# Fitting a nanobody to an HxlR-type helix-turn-helix protein

The surface this nanobody covers is mostly helical: a stretch near the C-terminus of the target, a bacterial HTH hxlR-type domain-containing protein, plus the end of an earlier helix. It mixes greasy side chains with polar ones.

Target: MKDFFFVCPVETTLNLIGNKWKFLIIRDLLQGTKRFGELKKSIGASKNQSISQNVLTQNLRELEEAKLITRKVYAEVPPRVEYSLTPLGFTLQSVLTSLESWGRSYQNL

Starting nanobody: QVQLVESGGGLVQAGGSLRLSCAASGSISSIAVMGWYRQAPGKERELVAAINIRDGSTYYADSVKGRFTISRDNAKNTVYLQMNSLKPEDTAVYYCAAIPRGILNTYWGQGTQVTVSS

Here is the predicted structure of the unmutated complex.
């Protein structure tokens, strides 16, 4: 008999995007397609700390495995690598908007 | 700013088909993804299918894979949901959604009722 373990839907979301780097990557890709260096720069600048190349690479890989982003390599000289949200990844916009709204309300207490 | 008009809902017997349409108008150049959600009585709204307007890539919920097809007609700014092999559990209000780039609110249609009788 196949066991069905129903993970709480909130926990599913947190497992997918529940660290700040994934959250920031999704935020920035909601603006449009980005190259690795563009992501590294935009994420790092807002925190006064740079995300390491290894940490960014790992988070991008995990998001790709979750089918939330795609990685495309264009045959140019030099090669161009781009990251974009999938249609599923774009639907996380409402999640990010809700988190922002609640957080702003909390800050105003 | 973006208006979404849904059509094509109705009553259909199990095993039947319906085609939903969602026409977008207004400030549509910023829309990156359009899709369909559904909400059955007493249940939460769930994503059914979505399509990237520019590159045509799609997403389908597992419950509808192989039965539903999302498509687009960019000339008419319209997306379609072809629903085949309908089951009573597909009964819901179906909502069109349009997701703009950036941290902005998703636009929603008014919803169209789909009822699948046994």
């Amino acid at each position: 008999m196949k066991d069905f373990f129903f993970v709480c839907p909130v926990e599913t979301t947190l497992n997918l995007i529940g660290n700040k780097w994934k959250f920031l990557i999704i935020r920035d890709l909601l603006q449009g397609t980005k190259r690795f260096g563009e992501l590294k720069k935009s994420i790092g600048a807002s925190k006064n700390q740079s995300i390491s190349q290894n940490v960014l690479t790992q988070n991008l890989r995990e998001l790709e495995e979750a089918k939330l982003i795609t990685r495309k390599v264009y045959a140019e000289v030099p090669p161009r690598v781009e990251y974009s949200l999938t249609p599923l990844g774009f639907t996380l916009q409402s999640v990010l908007t809700s988190l922002e709204s609640w957080g702003r309300s909390y800050q105003n207490l | 700013q973006v208006q979404l008009v849904e059509s094509g809902g109705g009553l259909v017997q199990a095993g039947g088909s319906l085609r939903l349409s969602c026409a977008a108008s207004g400030s549509i150049s910023s829309i990156a993804v359009m899709g369909w959600y559904r909400q059955a009585p007493g249940k939460e709204r769930e994503l059914v299918a979505a399509i990237n307007i520019r590159d045509g890539s799609t997403y389908y919920a597992d419950s509808v894979k192989g039965r539903f097809t999302i498509s687009r007609d960019n000339a008419k700014n319209t997306v379609y949901l072809q629903m085949n092999s309908l089951k009573p559990e597909d009964t819901a209000v179906y909502y069109c959604a349009a997701i703009p780039r950036g941290i902005l609110n998703t636009y929603w249609g008014q919803g169209t009722q789909v009822t699948v009788s046994s």

Numbering runs sequentially along each chain, without an antibody numbering scheme. Target residues are labelled as such, and all others belong to the binder. Each variant is compared with the parent, the best design so far. Every structure here, and every gain, loss or tie, is computed rather than measured.

## I103Y, N105L and T106H

In CDR3, I103 rests against target R27 and L96, N105 grazes target Q93 and T97, and T106 hydrogen-bonds to target Q93. If we introduce these mutations, should we expect the binder to improve?

Prediction: No, expect a steep decline.

The variant has no reliable docked position. Tyrosine may be too bulky at 103, but any of the three could be responsible.

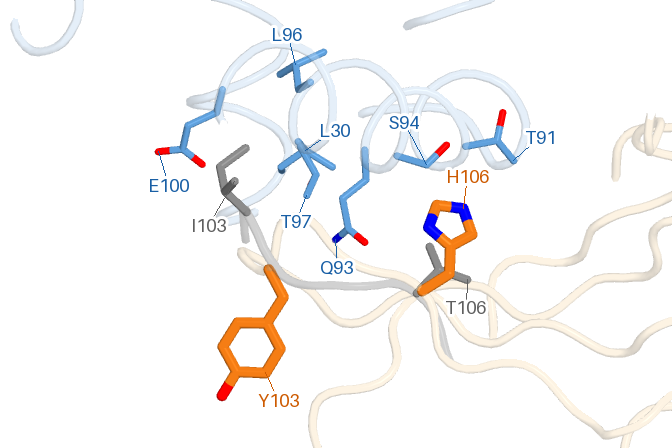
I103Y and T106H, laid onto the earlier design's pose near target Q93, L96 and T97, with old side chains gray, new ones orange and target residues blue. Here and below, any dashes link polar atoms that lie close in one sampled model; some don't hold up in repeat predictions, and the text doesn't count them.

## G102K and N105D

The backbone of G102 hydrogen-bonds to the backbone of target L30 and to target Q93, while N105 hardly makes contact. Does adding these charges leave the target bound more firmly?

Prediction: No, far less firmly.

No convincing complex emerges. Glycine lets a backbone approach very closely, and lysine may prevent that, though N105D could contribute.

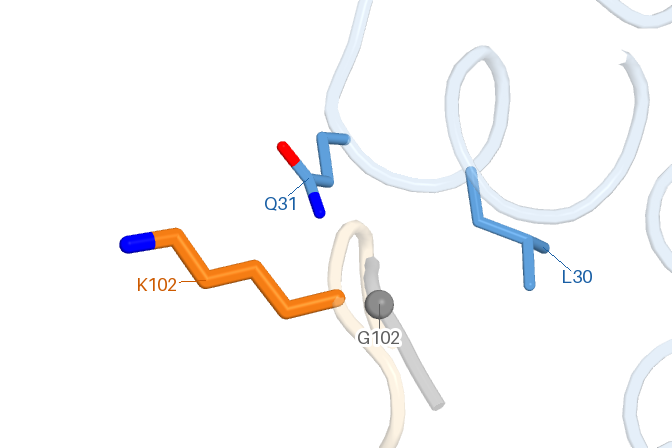
G102K beside target L30 and Q31.

## V33L, A50I and L104Q

V33 in CDR1 sits on target P87 and F90. A50 in CDR2 just brushes target P87, as L104 does target Q93 and T97. Would these swaps be an upgrade for binding?

Prediction: No, a downgrade.

L33 keeps the same partners, I50 packs against target P87, and Q104 stays marginal. I103 reaches target T97, but L47 and I99 lose target T91, and T106 loses its hydrogen bond. The extra bulk may nudge the binder out of place.

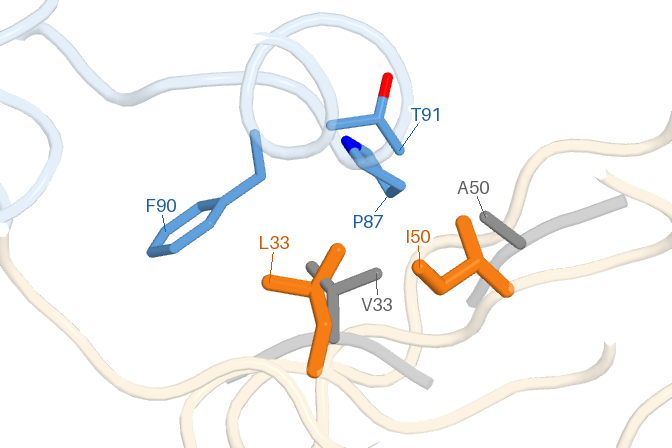
V33L and A50I with target P87, F90 and T91.

## A50L and I103L

A50 is barely in reach of target P87, and I103 lies on target R27 and L96. Does the variant with leucine at both positions lose affinity?

Prediction: No, it gains affinity.

L50 covers target P87 and T91, while framework L47 gives up target T91. L103 keeps target L96 but leaves target R27. Leucine plausibly fills space that alanine left empty, although neither mutation is tested alone. Both carry forward into the new parent.

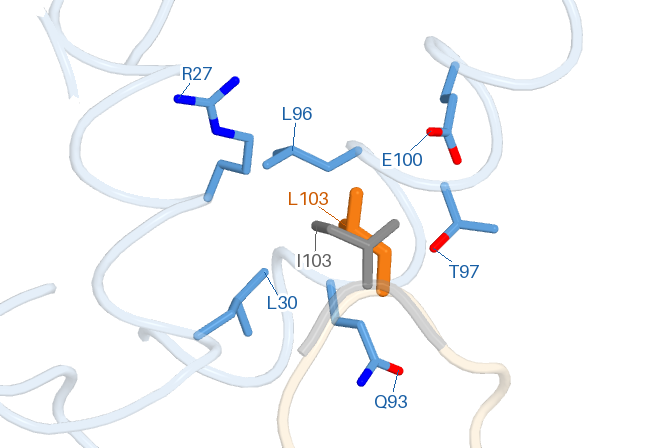
I103L among target R27, L96 and T97.

## L50W, R101Y and L104S

L50 lies across target P87 and T91, R101 skims target L30, Q31, F90 and Q93, and the L104 backbone now hydrogen-bonds to target Q93. Should we expect these mutations to improve the binder?

Prediction: No, expect a large decline.

The binder's placement becomes uncertain. Tryptophan may overfill the space that leucine occupies, but the other changes cloud that reading.

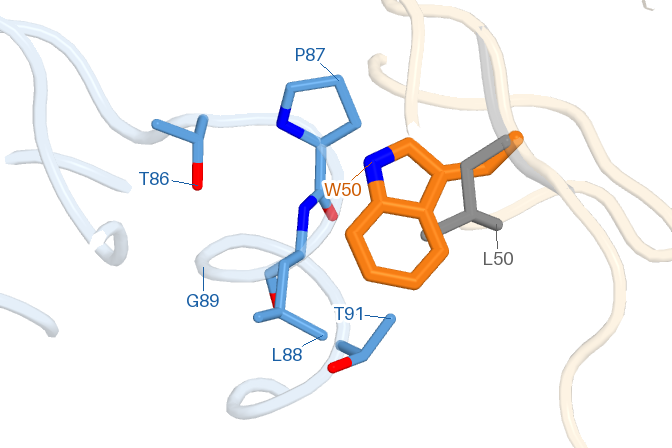
L50W, laid onto the earlier design's pose near target P87, L88 and T91.

## I99Y

I99 in CDR3 packs against target F90, T91 and Q93. Does a tyrosine here hold the target more firmly than the parent does?

Prediction: Yes, more firmly.

Y99 keeps those partners, L103 picks up target T97, and L104 loses its backbone hydrogen bond. A broad ring with a polar tip probably suits this partly aromatic, partly polar patch. As the only change, I99Y earns the credit and joins the parent.

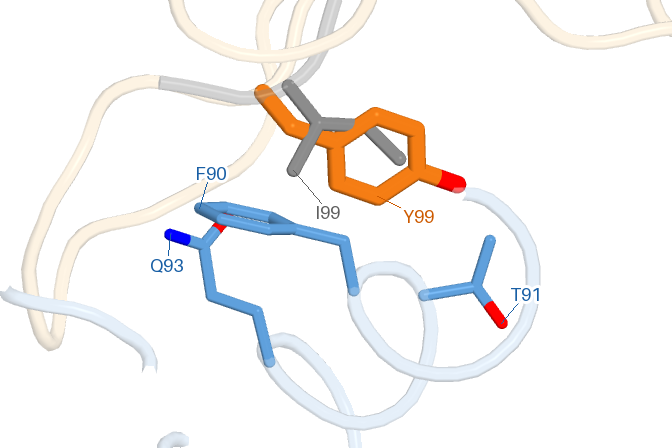
I99Y against target F90, T91 and Q93.

## Y59P, G102A and L103F

Y59 in CDR2 leans on target L88, G102 bonds through its backbone to target L30 and Q93, and L103 touches target L96 and T97. Suppose we swap all three. Is that an upgrade?

Prediction: No, a major downgrade.

There is no trustworthy pose to inspect. Proline could distort the backbone at 59, while alanine and phenylalanine could each crowd CDR3.

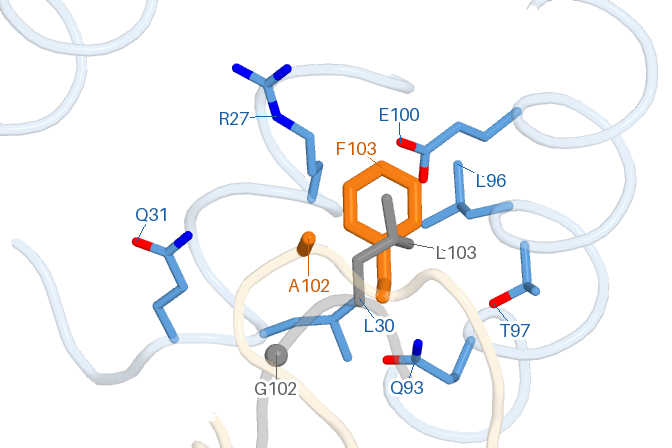
L103F and G102A near target L30, Q93 and L96.

## N52I and R101F

N52 in CDR2 makes glancing contact with target P87, and R101 now lies against target Q31. Does this more hydrophobic variant lose affinity?

Prediction: Yes, affinity is lost.

I52 packs on target T86 and P87, F101 shifts to target G32, and Y59 adds target P87. These added contacts do not explain the loss.

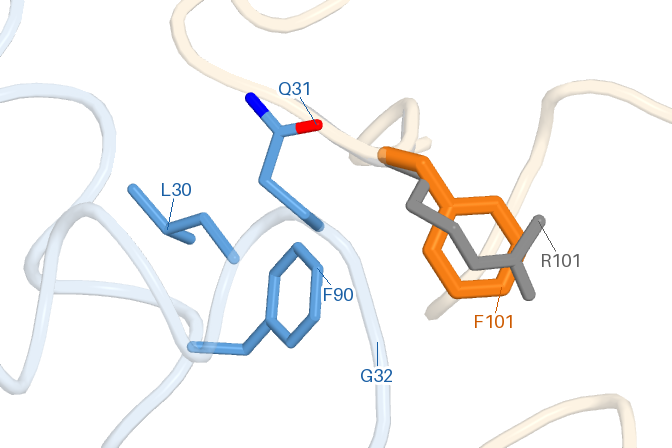
R101F beside target Q31 and G32.

## Y59F

Y59 rests on target L88. If we remove its hydroxyl, should we expect an improvement?

Prediction: No, expect no meaningful change.

F59 still meets target L88, and L103 gains target E100. The hydroxyl appears dispensable here, but the parent stays as it is.

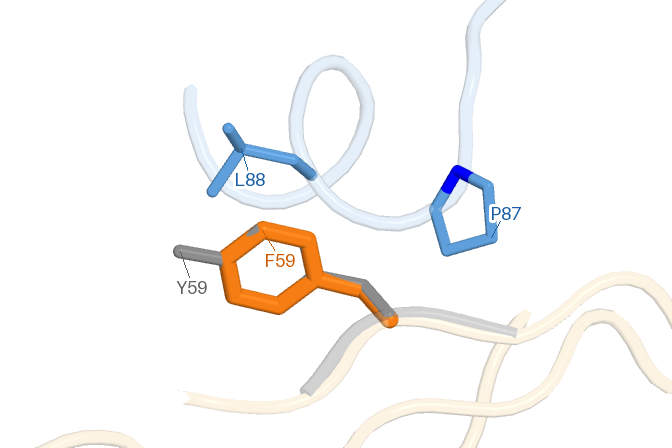
Y59F next to target P87 and L88.

## Y99F and P100Q

Y99 spans target F90, T91 and Q93, and the P100 backbone hydrogen-bonds to target Q93. Is the target bound more firmly after these mutations?

Prediction: No, much less firmly.

Q100 keeps the backbone bond and T106 regains its bond to target Q93, but F99 retains only target T91, and L103 loses target T97. Losing the hydroxyl, proline's rigidity or both may unsettle the loop.

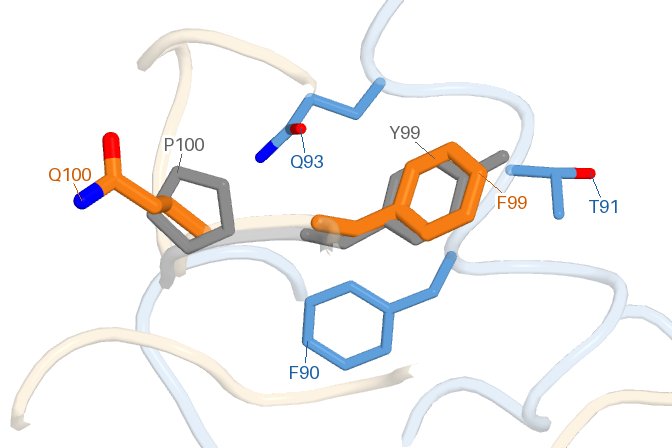
Y99F and P100Q with target F90, T91 and Q93.

## Y59N and T106V

Y59 covers target L88, while T106 sits at the fringe of target Q93 and S94. Would this pair be an upgrade?

Prediction: No, a severe downgrade.

N59 touches target P87 and L88 and hydrogen-bonds to the latter's backbone. V106 remains peripheral, and L103 loses target T97. A new hydrogen bond may be poor compensation for a lost ring, though T106V could also matter.

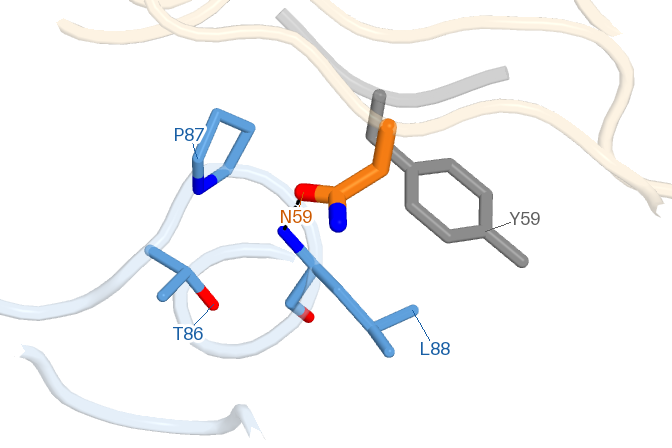
Y59N near target P87 and L88.

## G102K and L103S

G102 ties the CDR3 backbone to target L30 and Q93, and L103 nestles against target L96 and T97. Does this variant lose affinity?

Prediction: Yes, a great deal is lost.

K102 finds no stable partner, and S103 offers only a backbone hydrogen bond to target Q93. Giving up both the glycine's bonds and the leucine's packing probably unseats the loop tip.

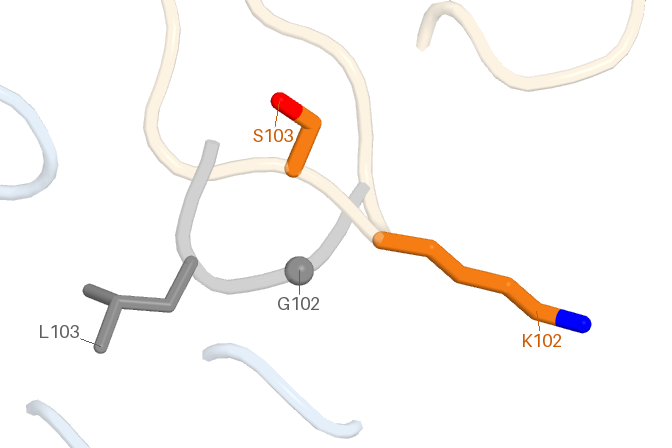
L103S and G102K, with the old binder laid onto the new pose and no target residue close enough to draw.

## Y59L and L104W

Y59 contacts target L88, and L104 only grazes target Q93 and T97. Should we expect these substitutions to help?

Prediction: No, expect a sharp decline.

L59 still meets target L88, and the W104 backbone hydrogen-bonds to target T97. However, L50 loses target T91, and L103 trades target T97 for E100. Tryptophan may displace the loop, or leucine may be a poor stand-in for a ring.

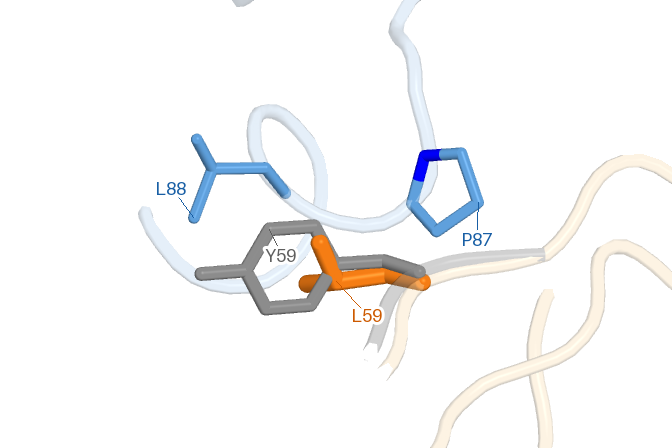
Y59L beside target P87 and L88.

## S57V and L103E

S57 in CDR2 touches target P87, and L103 packs against target L96 and T97. Do these mutations give a firmer hold?

Prediction: No, a far weaker one.

V57 stays on target P87 and L104 reaches target T97, but E103 is left with a backbone hydrogen bond to target Q93. A carboxylate is probably a poor match for greasy target L96 and acidic target E100.

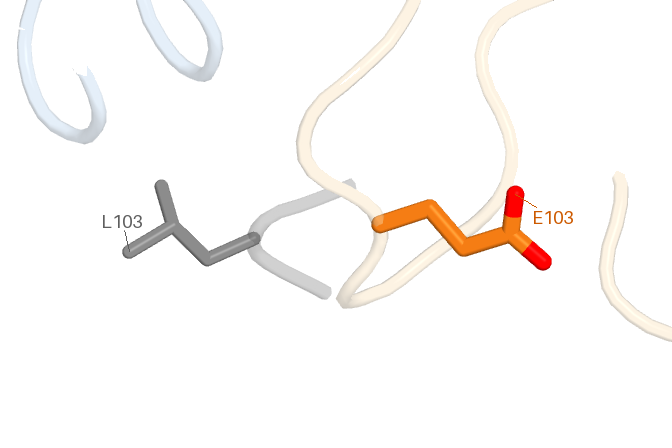
L103E, with the old binder laid onto the new pose and no target residue near enough to show.

## Y99T

Y99 lies over target F90, T91 and Q93. Suppose we swap in threonine. Is that an upgrade?

Prediction: No, a large downgrade.

This mutation alone leaves the binder without a dependable pose. Threonine has a hydroxyl too, but is probably too short to cover the patch that isoleucine and tyrosine both span.

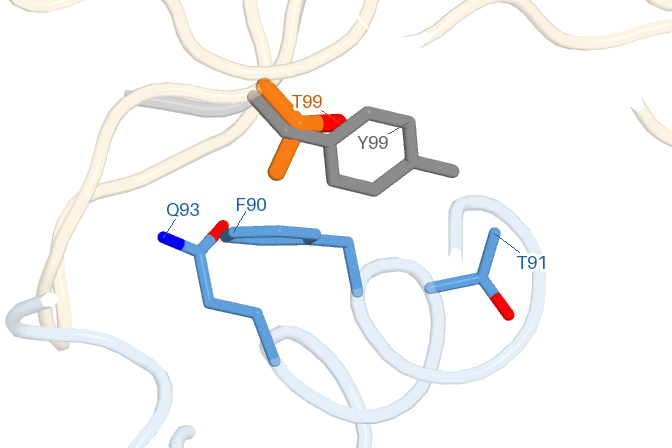
Y99T with target F90, T91 and Q93.

## S57D, Y59F and R101Y

S57 sits against target P87, Y59 against target L88, and R101 against target Q31. Does this variant lose affinity?

Prediction: No, it gains affinity.

D57 and F59 keep their partners, Y101 settles on target G32, and the unchanged D55 forms a salt bridge with target K72. Y59F was neutral alone, which points to S57D, R101Y or the combination. The salt bridge may help, whereas contact with target G32 also appeared in the weaker R101F variant. All three mutations carry forward.

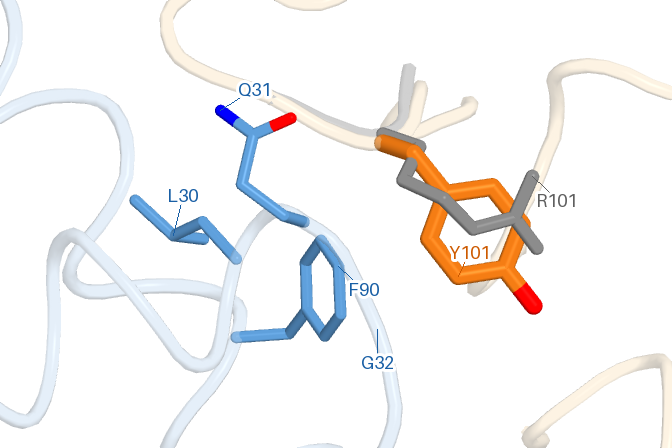
R101Y near target Q31 and G32.

## What this target wants

The best design carries A50L, S57D, Y59F, I99Y, R101Y and I103L. It has a confidently modelled interface and is predicted to bind far better than the starting nanobody.

Final nanobody: QVQLVESGGGLVQAGGSLRLSCAASGSISSIAVMGWYRQAPGKERELVALINIRDGDTFYADSVKGRFTISRDNAKNTVYLQMNSLKPEDTAVYYCAAYPYGLLNTYWGQGTQVTVSS

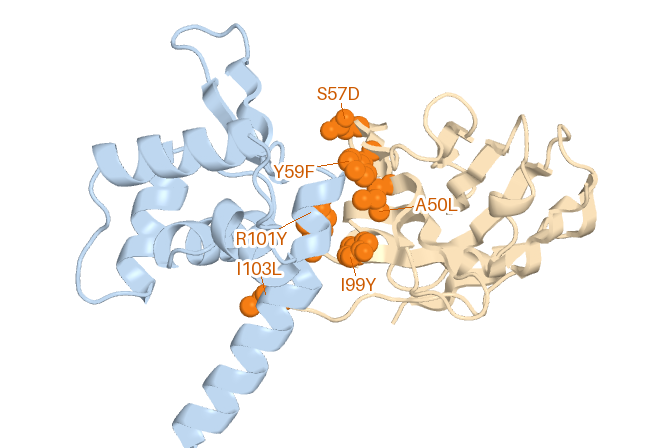
The final complex, with the target pale blue, the binder pale orange and the side chains that differ from the start as orange spheres.

The predictions favor compact hydrophobic residues around target P87, F90 and T91, supplied by A32, V33 and L50, and an aromatic ring at 59 against target L88. The clearest preference is at 99, where tyrosine beats isoleucine and threonine does far worse.

Further along CDR3, the best design keeps P100 and G102 for backbone hydrogen bonds to target Q93 and, from G102, target L30. Leucine at 103 lies against target L96, T97 and E100. At the edges, D55 pairs with target K72, while D57 and Y101 are supported only as part of a combination.

The predictions argue against replacing G102, putting aromatic or polar residues at 103, giving up the ring at 59, or using tryptophan at 50 or 104. Each of these was tried only alongside other mutations, so treat them as cautions.